Varying a minibinder against a DUF1320 domain-containing protein

The surface that this minibinder covered on its target, a DUF1320 domain-containing protein, was part helix and part loop. The helices offered tyrosines and other nonpolar side chains interspersed with charged ones, and the adjoining loops added more aromatic and polar groups. The binder, 83 residues long, met this surface with two helices and the loop between them.

Target sequence: MYATASDIRNVMTKLPPQIKDEDIEFHIQKATTLVDSYLKVAYVTPFNPVPELIKHITIDLAIFFLAESLYSSQMPNFDEYQAKRYERAISMLEKIATGDLVIDAPQRSNYQSGFASTNNEPPIFTLDEPYW

Starting binder sequence: HLSPEERERAERQLEKRYKLERVGLQIRLAQDFFRRMMRIAGKALARGNDPEELLRLAEEHRRDFEEEMRELREERERIRRMP

Backbone model:
Amino acid sequence: MYATASDIRNVMTKLPPQIKDEDIEFHIQKATTLVDSYLKVAYVTPFNPVPELIKHITIDLAIFFLAESLYSSQMPNFDEYQAKRYERAISMLEKIATGDLVIDAPQRSNYQSGFASTNNEPPIFTLDEPYW
Amino acid sequence: HLSPEERERAERQLEKRYKLERVGLQIRLAQDFFRRMMRIAGKALARGNDPEELLRLAEEHRRDFEEEMRELREERERIRRMP
């Protein structure tokens, strides 16, 4: 896992008191798995040590997953800012995976990055723009 | 003032609505992940990365996506059938 339950509690200060660290850790693991799924094409995963940017992304994703899990039963107010943070975290993961954003971590030995300029955004990206 | 039966029915319908919204979000997230992974693989291919490795990666994600979508659609149907 790239973050701790304490990292989440420091950001989500309004969590119901019955939410246990194990519940939070479940969502951190989901976020960690998602990060690895995005980045294993380009980087050696799991990260060790964990870059600070990867930890921050993991925290944001875990917060989103935890908030979503509480939406229907324990926290009916799903925060729009959480959705925006999630979208930014995913966009950042894609940039890291494509090489448009480089992090200080071991890359896979045969991976070619840095070809595509950021000015050549995906040619069909406009079909997905409403999601961001 | 609602009867106990009317209150229980309203609570069940509200919970059903939340469950439908959650599974709908999970479907959209799965679709978004798959589309982004295919875009990542396509860019990696254009940069001259090994096509056999990228094909294996893409096939793994396609299989996982199809299985996840099947499970999510089944869950959505189970929720729709709730009283």
């Amino acid at each position: 896992m790239y973050a701790t339950a304490s990292d989440i509690r420091n950001v989500m200060t309004k969590l119901p008191p019955q939410i246990k660290d194990e519940d939070i850790e479940f969502h951190i693991q989901k976020a960690t798995t998602l990060v690895d799924s995005y980045l294993k094409v380009a980087y050696v995963t799991p990260f060790n040590p964990v870059p600070e940017l990867i930890k921050h992304i993991t925290i944001d994703l875990a917060i989103f997953f935890l908030a979503e899990s509480l939406y229907s039963s324990q926290m009916p107010n799903f925060d729009e800012y959480q959705a925006k943070r999630y979208e930014r975290a995913i966009s950042m993961l894609e940039k890291i995976a494509t090489g448009d954003l480089v992090i200080d971590a071991p890359q896979r030995s045969n991976y070619q990055s840095g070809f595509a300029s950021t000015n050549n955004e995906p040619p069909i990206f406009t079909l997905d723009e409403p999601y961001w | 003032h609602l009867s106990p039966e009317e209150r229980e029915r309203a609570e069940r319908q509200l919970e059903k609505r939340y469950k439908l919204e959650r599974v709908g979000l999970q479907i959209r997230l799965a679709q978004d992940f798959f589309r982004r992974m295919m875009r990542i693989a396509g860019k990696a291919l254009a940069r001259g990365n090994d096509p056999e490795e990228l094909l294996r990666l893409a096939e793994e994600h396609r299989r996982d996506f199809e299985e996840e979508m099947r499970e999510l659609r089944e869950e959505r149907e189970r929720i729709r059938r709730m009283p």

All structures and effects on binding described here came from computation, and none was measured in the lab.

The first design changed Arg22→Tyr in the binder's first helix and was predicted to be very harmful. The arginine had rested against the target's Glu68 and Tyr71, whereas the tyrosine reached only Glu68. The binder shifted, and although its Asp32 gained a hydrogen bond to target Tyr86, its Tyr18 and Glu21 both let go of Tyr71, a plausible source of the damage.

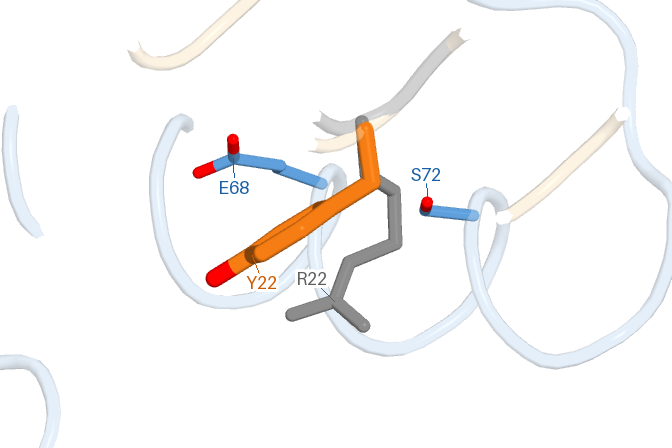
Arg22→Tyr near target Glu68 and Ser72, with the old binder overlaid on the new pose, the old side chain gray, the new one orange and target residues blue. Throughout, dashed lines are the polar contacts of just the one model drawn; the discussion ignores those that don't recur across predictions.

Arg28→Lys, further along that helix, was predicted to be harmless. The arginine had only grazed the target's Tyr131, so little was lost when the lysine found no lasting partner.

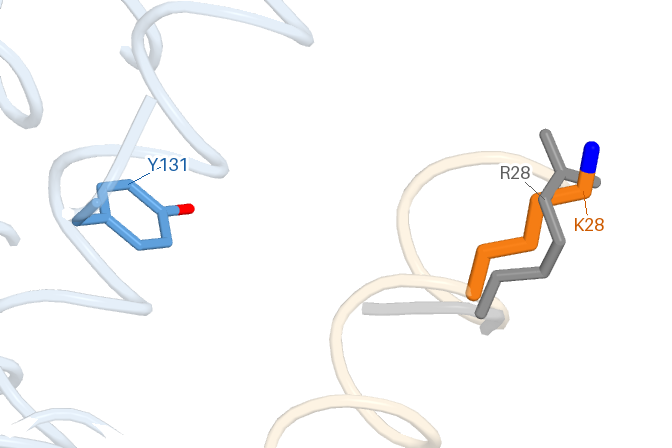
Arg28→Lys beside target Tyr131.

In the binder's loop, Asn49→Trp came out as harmful in the prediction. Asparagine had lain against target Tyr111 and Gln112, hydrogen bonding to the Gln112 backbone. The bulky tryptophan bonded to the Tyr111 backbone instead and reached target Val41 and Ala42. The binder moved, and the added nonpolar contact apparently did not repay the disturbance.

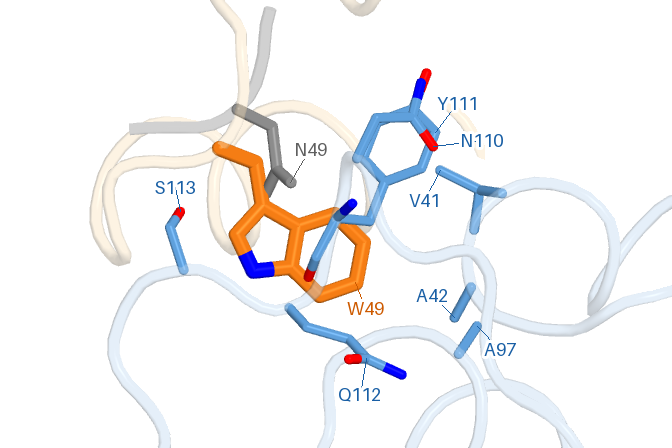
Asn49→Trp among target residues including Val41, Ala42, Tyr111 and Gln112.

His61→Gln, in the second helix, had a neutral predicted effect. The histidine had just brushed the target's Ser37, and the glutamine held no steady contact.

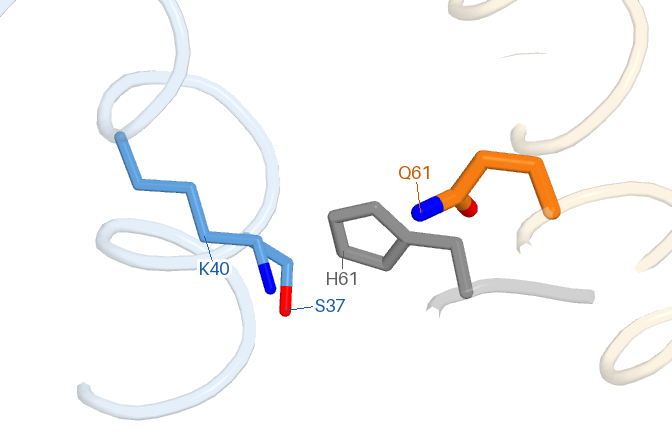
His61→Gln near target Ser37 and Lys40.

Back in the loop, Asn49→Asp was predicted to be harmful. Aspartate lost the hydrogen bond to the target's Gln112 backbone and only skimmed Asn110 and Tyr111 as the binder shifted. It matches asparagine in size but is charged and lacks the amide's hydrogen bond donor, which suggests that the neutral amide mattered here.

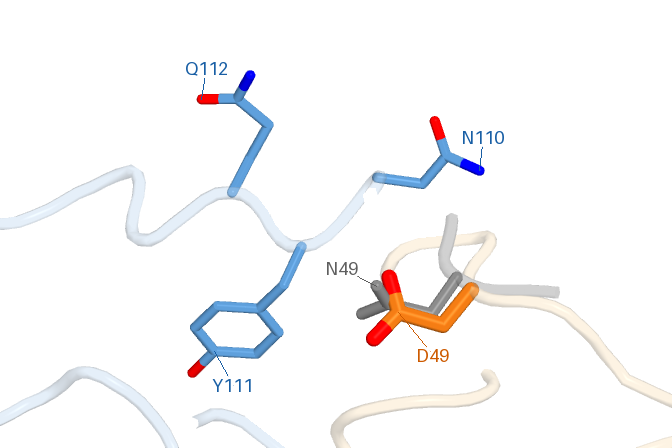
Asn49→Asp beside target Asn110, Tyr111 and Gln112.

The prediction for Asp32→Asn, in the first helix, was very harmful. The aspartate had made only glancing contact with target Ile90 and Trp132, yet the variant could not be placed on the target with confidence. Those light contacts did not explain so large an effect.

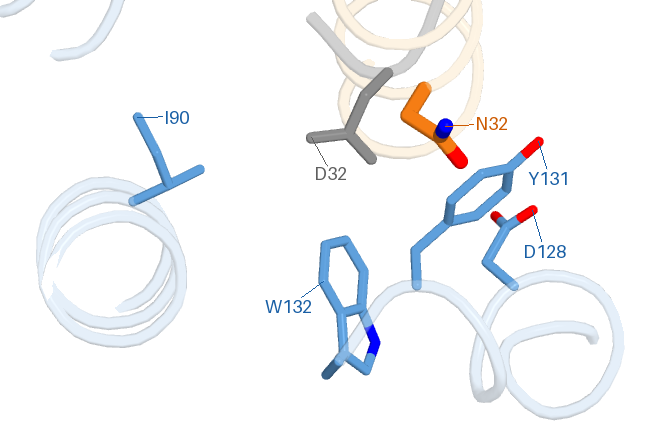
Asp32→Asn overlaid on the earlier design's pose, near target Ile90, Asp128, Tyr131 and Trp132.

Arg35→Lys was computed to be harmless. The arginine had leaned on the target's Tyr131, and the shorter lysine kept the charge but gave up that contact, which therefore seemed dispensable.

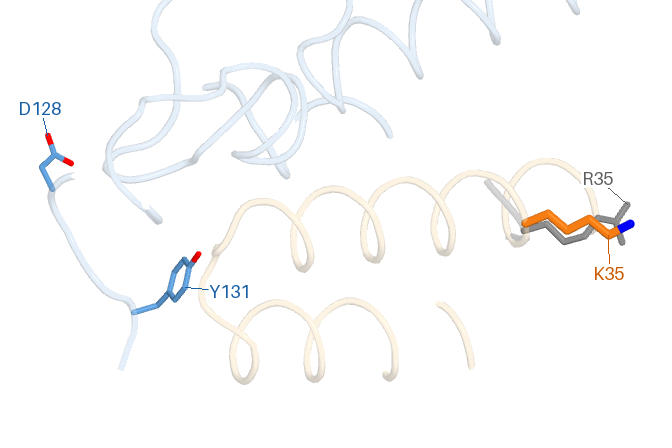
Arg35→Lys near target Asp128 and Tyr131.

Met37→Leu, also in the first helix, was predicted to be very harmful. Methionine had sat against target Tyr38, and leucine touched both Tyr38 and Ser37. The losses lay further away, where binder Tyr18 and Glu21 parted from target Tyr71. The branched side chain may have subtly altered how the helix was seated.

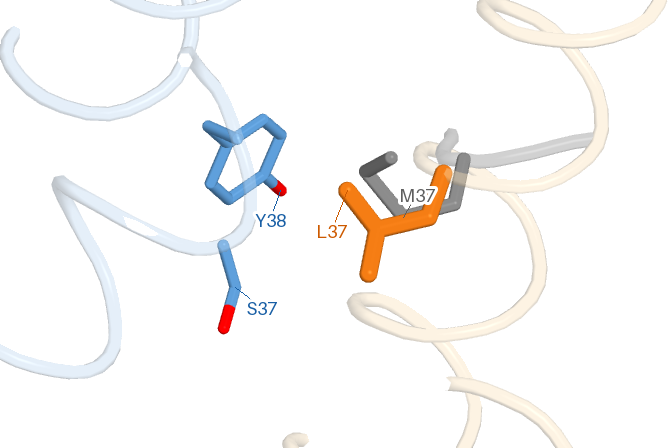
Met37→Leu against target Ser37 and Tyr38.

Near the end of that helix, Ala44→Phe was modelled as very harmful. Alanine had nestled against the target's Tyr111, and with phenylalanine no reliable binding arrangement emerged. There was probably too little room for a ring. The starting sequence remained the best design so far.

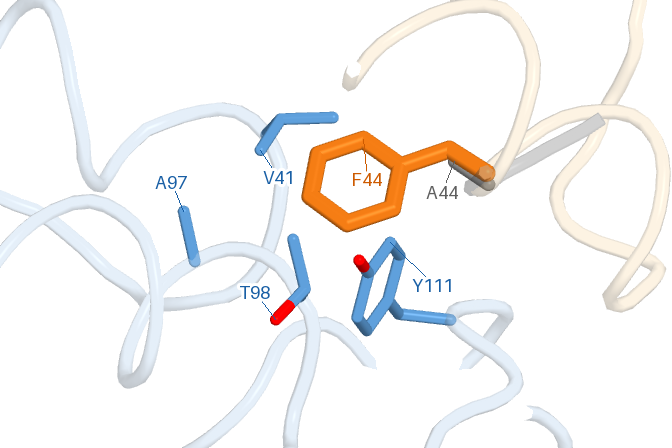
Ala44→Phe overlaid on the earlier design's pose, among target Val41, Ala97, Thr98 and Tyr111.

Glu53→Tyr, in the second helix, was predicted to be helpful. Glutamate had formed a salt bridge with target Arg108. Tyrosine lay against that arginine and hydrogen bonded to the backbone of target Lys40, a double role suited to a ring tipped with a hydroxyl. As the binder shifted, its Asp50 took over the salt bridge, its Ile40 reached target Val41 and its Leu57 met target Lys40, though its Ala44 left target Tyr111. This became the best design so far, and Tyr53 was carried forward.

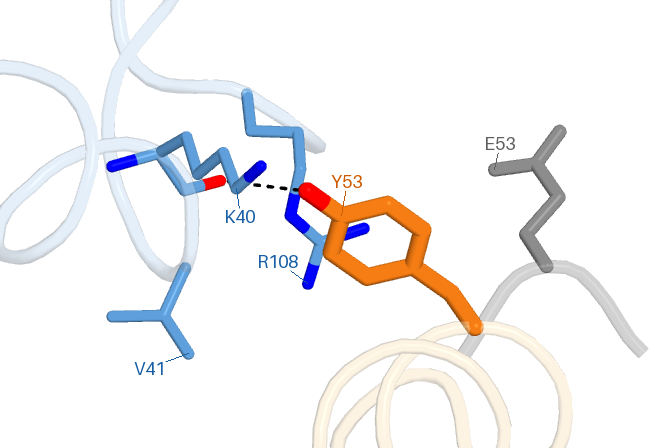
Glu53→Tyr with target Lys40, Val41 and Arg108.

On that new background, Arg36→Ala was computed to be harmful. The arginine had stretched along target Tyr38 and Ile90 and paired its charge with Glu94. Alanine kept only the Tyr38 contact, so the lost reach, the lost charge or both were likely responsible.

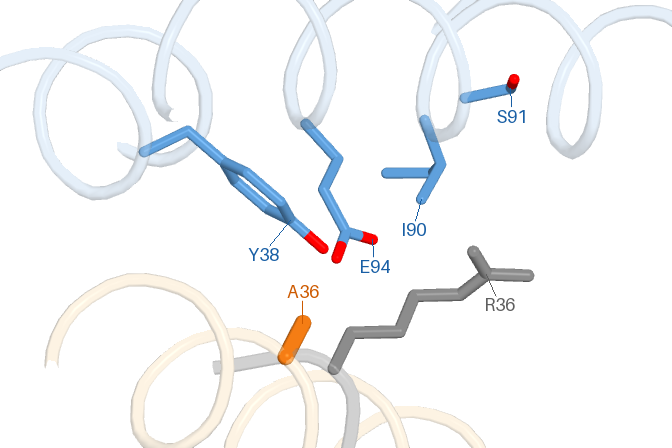
Arg36→Ala near target Tyr38, Ile90, Ser91 and Glu94.

Met37→Leu was then tried alongside Tyr53, where it was predicted to be harmless. Methionine and leucine each rested on target Ser37 and Tyr38, although the binder moved somewhat. The contrast with the earlier result suggests that the seating brought by Tyr53 was more tolerant of a branched residue. Methionine was retained.

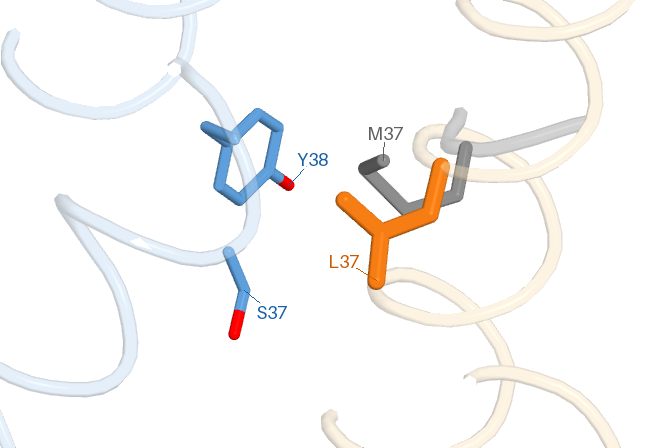
Met37→Leu in the Tyr53 design, beside target Ser37 and Tyr38.

In the first helix, Phe33→Asn came out as helpful in the prediction. Phenylalanine had pressed against target Leu34, Ser37 and Tyr38. With a shift of the binder, asparagine stayed against Leu34 and Tyr38 and added hydrogen bonds to Tyr38 and Tyr86. Tyrosines offer hydroxyls as well as rings, which may be why a small amide suited this patch. The design carrying Asn33 and Tyr53 became the best design so far.

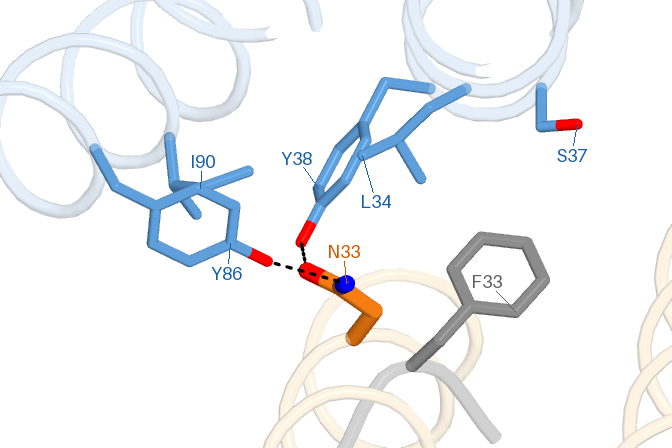
Phe33→Asn among target Leu34, Ser37, Tyr38, Tyr86 and Ile90.

Glu66→Lys, a charge reversal in the second helix, was predicted to be very harmful. Neither side chain had a lasting contact with the target, yet the binder adopted a different pose. Direct contacts could not account for this, and any effect of the charge was presumably indirect.

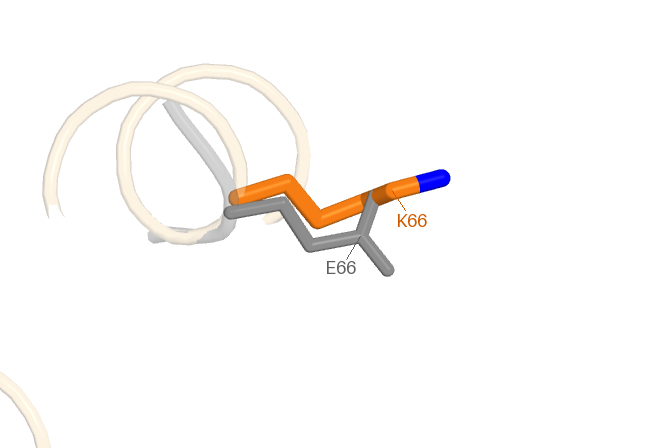
Glu66→Lys with the old binder overlaid on the new pose and no target residue close enough to draw.

Glu21→His, in the first helix, was neutral by prediction. A hydrogen bond to target Tyr71 gave way to histidine lying against the same residue, perhaps a fair exchange. The binder shifted, and its Arg22 left target Glu68 while its Asn49 lost the backbone bond to target Gln112, at no evident net cost. The edit was not kept.

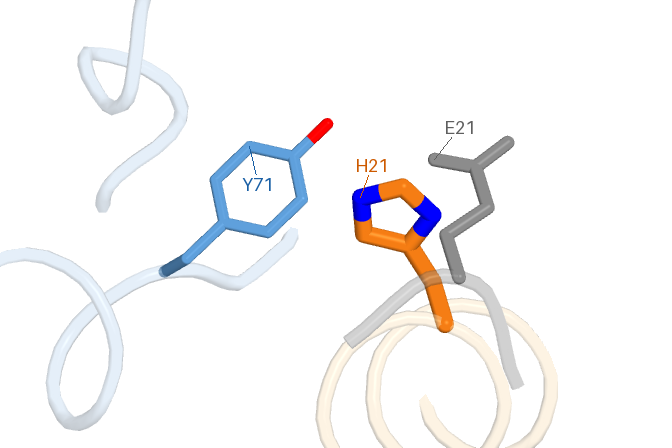
Glu21→His beside target Tyr71.

Arg73→Met, in the second helix, was predicted to be harmless. Neither residue engaged the target steadily, and binder Arg22 again slipped off target Glu68 with little consequence. Arginine stayed in place.

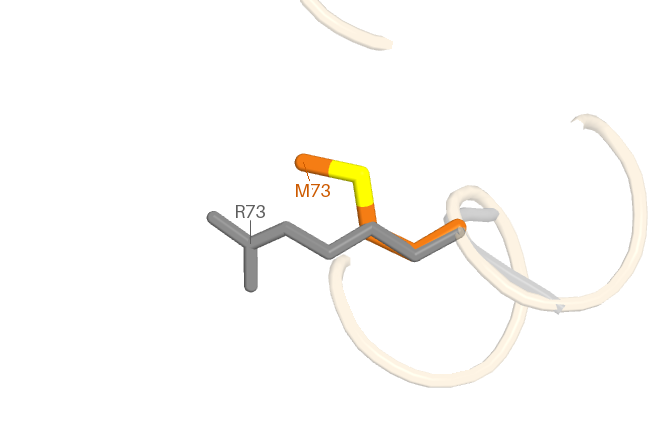
Arg73→Met with the old binder overlaid on the new pose and no target residue near enough to show.

The best design overall combined Phe33→Asn and Glu53→Tyr. It was predicted to bind far better than the start, and its interface was modelled with confidence.

Final binder sequence: HLSPEERERAERQLEKRYKLERVGLQIRLAQDNFRRMMRIAGKALARGNDPEYLLRLAEEHRRDFEEEMRELREERERIRRMP

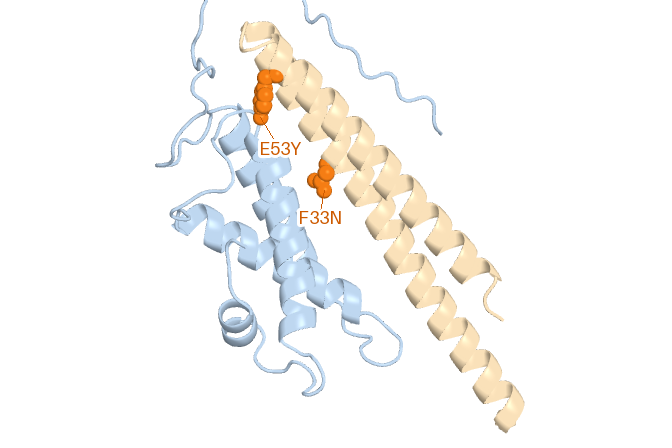
The whole final complex, with the target pale blue, the binder pale orange and the side chains from Phe33→Asn and Glu53→Tyr as orange spheres.

Taken together, the predictions favored a binder that mixed close packing with hydrogen bonds around the target's Tyr38. That meant a small amide at binder position 33 for target Tyr38 and Tyr86, and a long, positive side chain at 36 for target Ile90 and Glu94, with the binder's nonpolar Leu29, Met37 and Ile40 nearby. At position 53 they favored a tyrosine spanning the target's Arg108 and Lys40 backbone, and at 49 asparagine over tryptophan or aspartate. Contact with target Tyr71 also seemed worth keeping, through arginine at 22 and either glutamate or histidine at 21.

Binder positions 28, 35, 61 and 73 tolerated the substitutions tried, while leucine at 37 was acceptable only alongside Tyr53. The predictions weighed most heavily against tyrosine at 22, a bulky ring at 44, and replacing the binder's acidic Asp32 with asparagine or Glu66 with lysine, even though those acids made little or no contact with the target.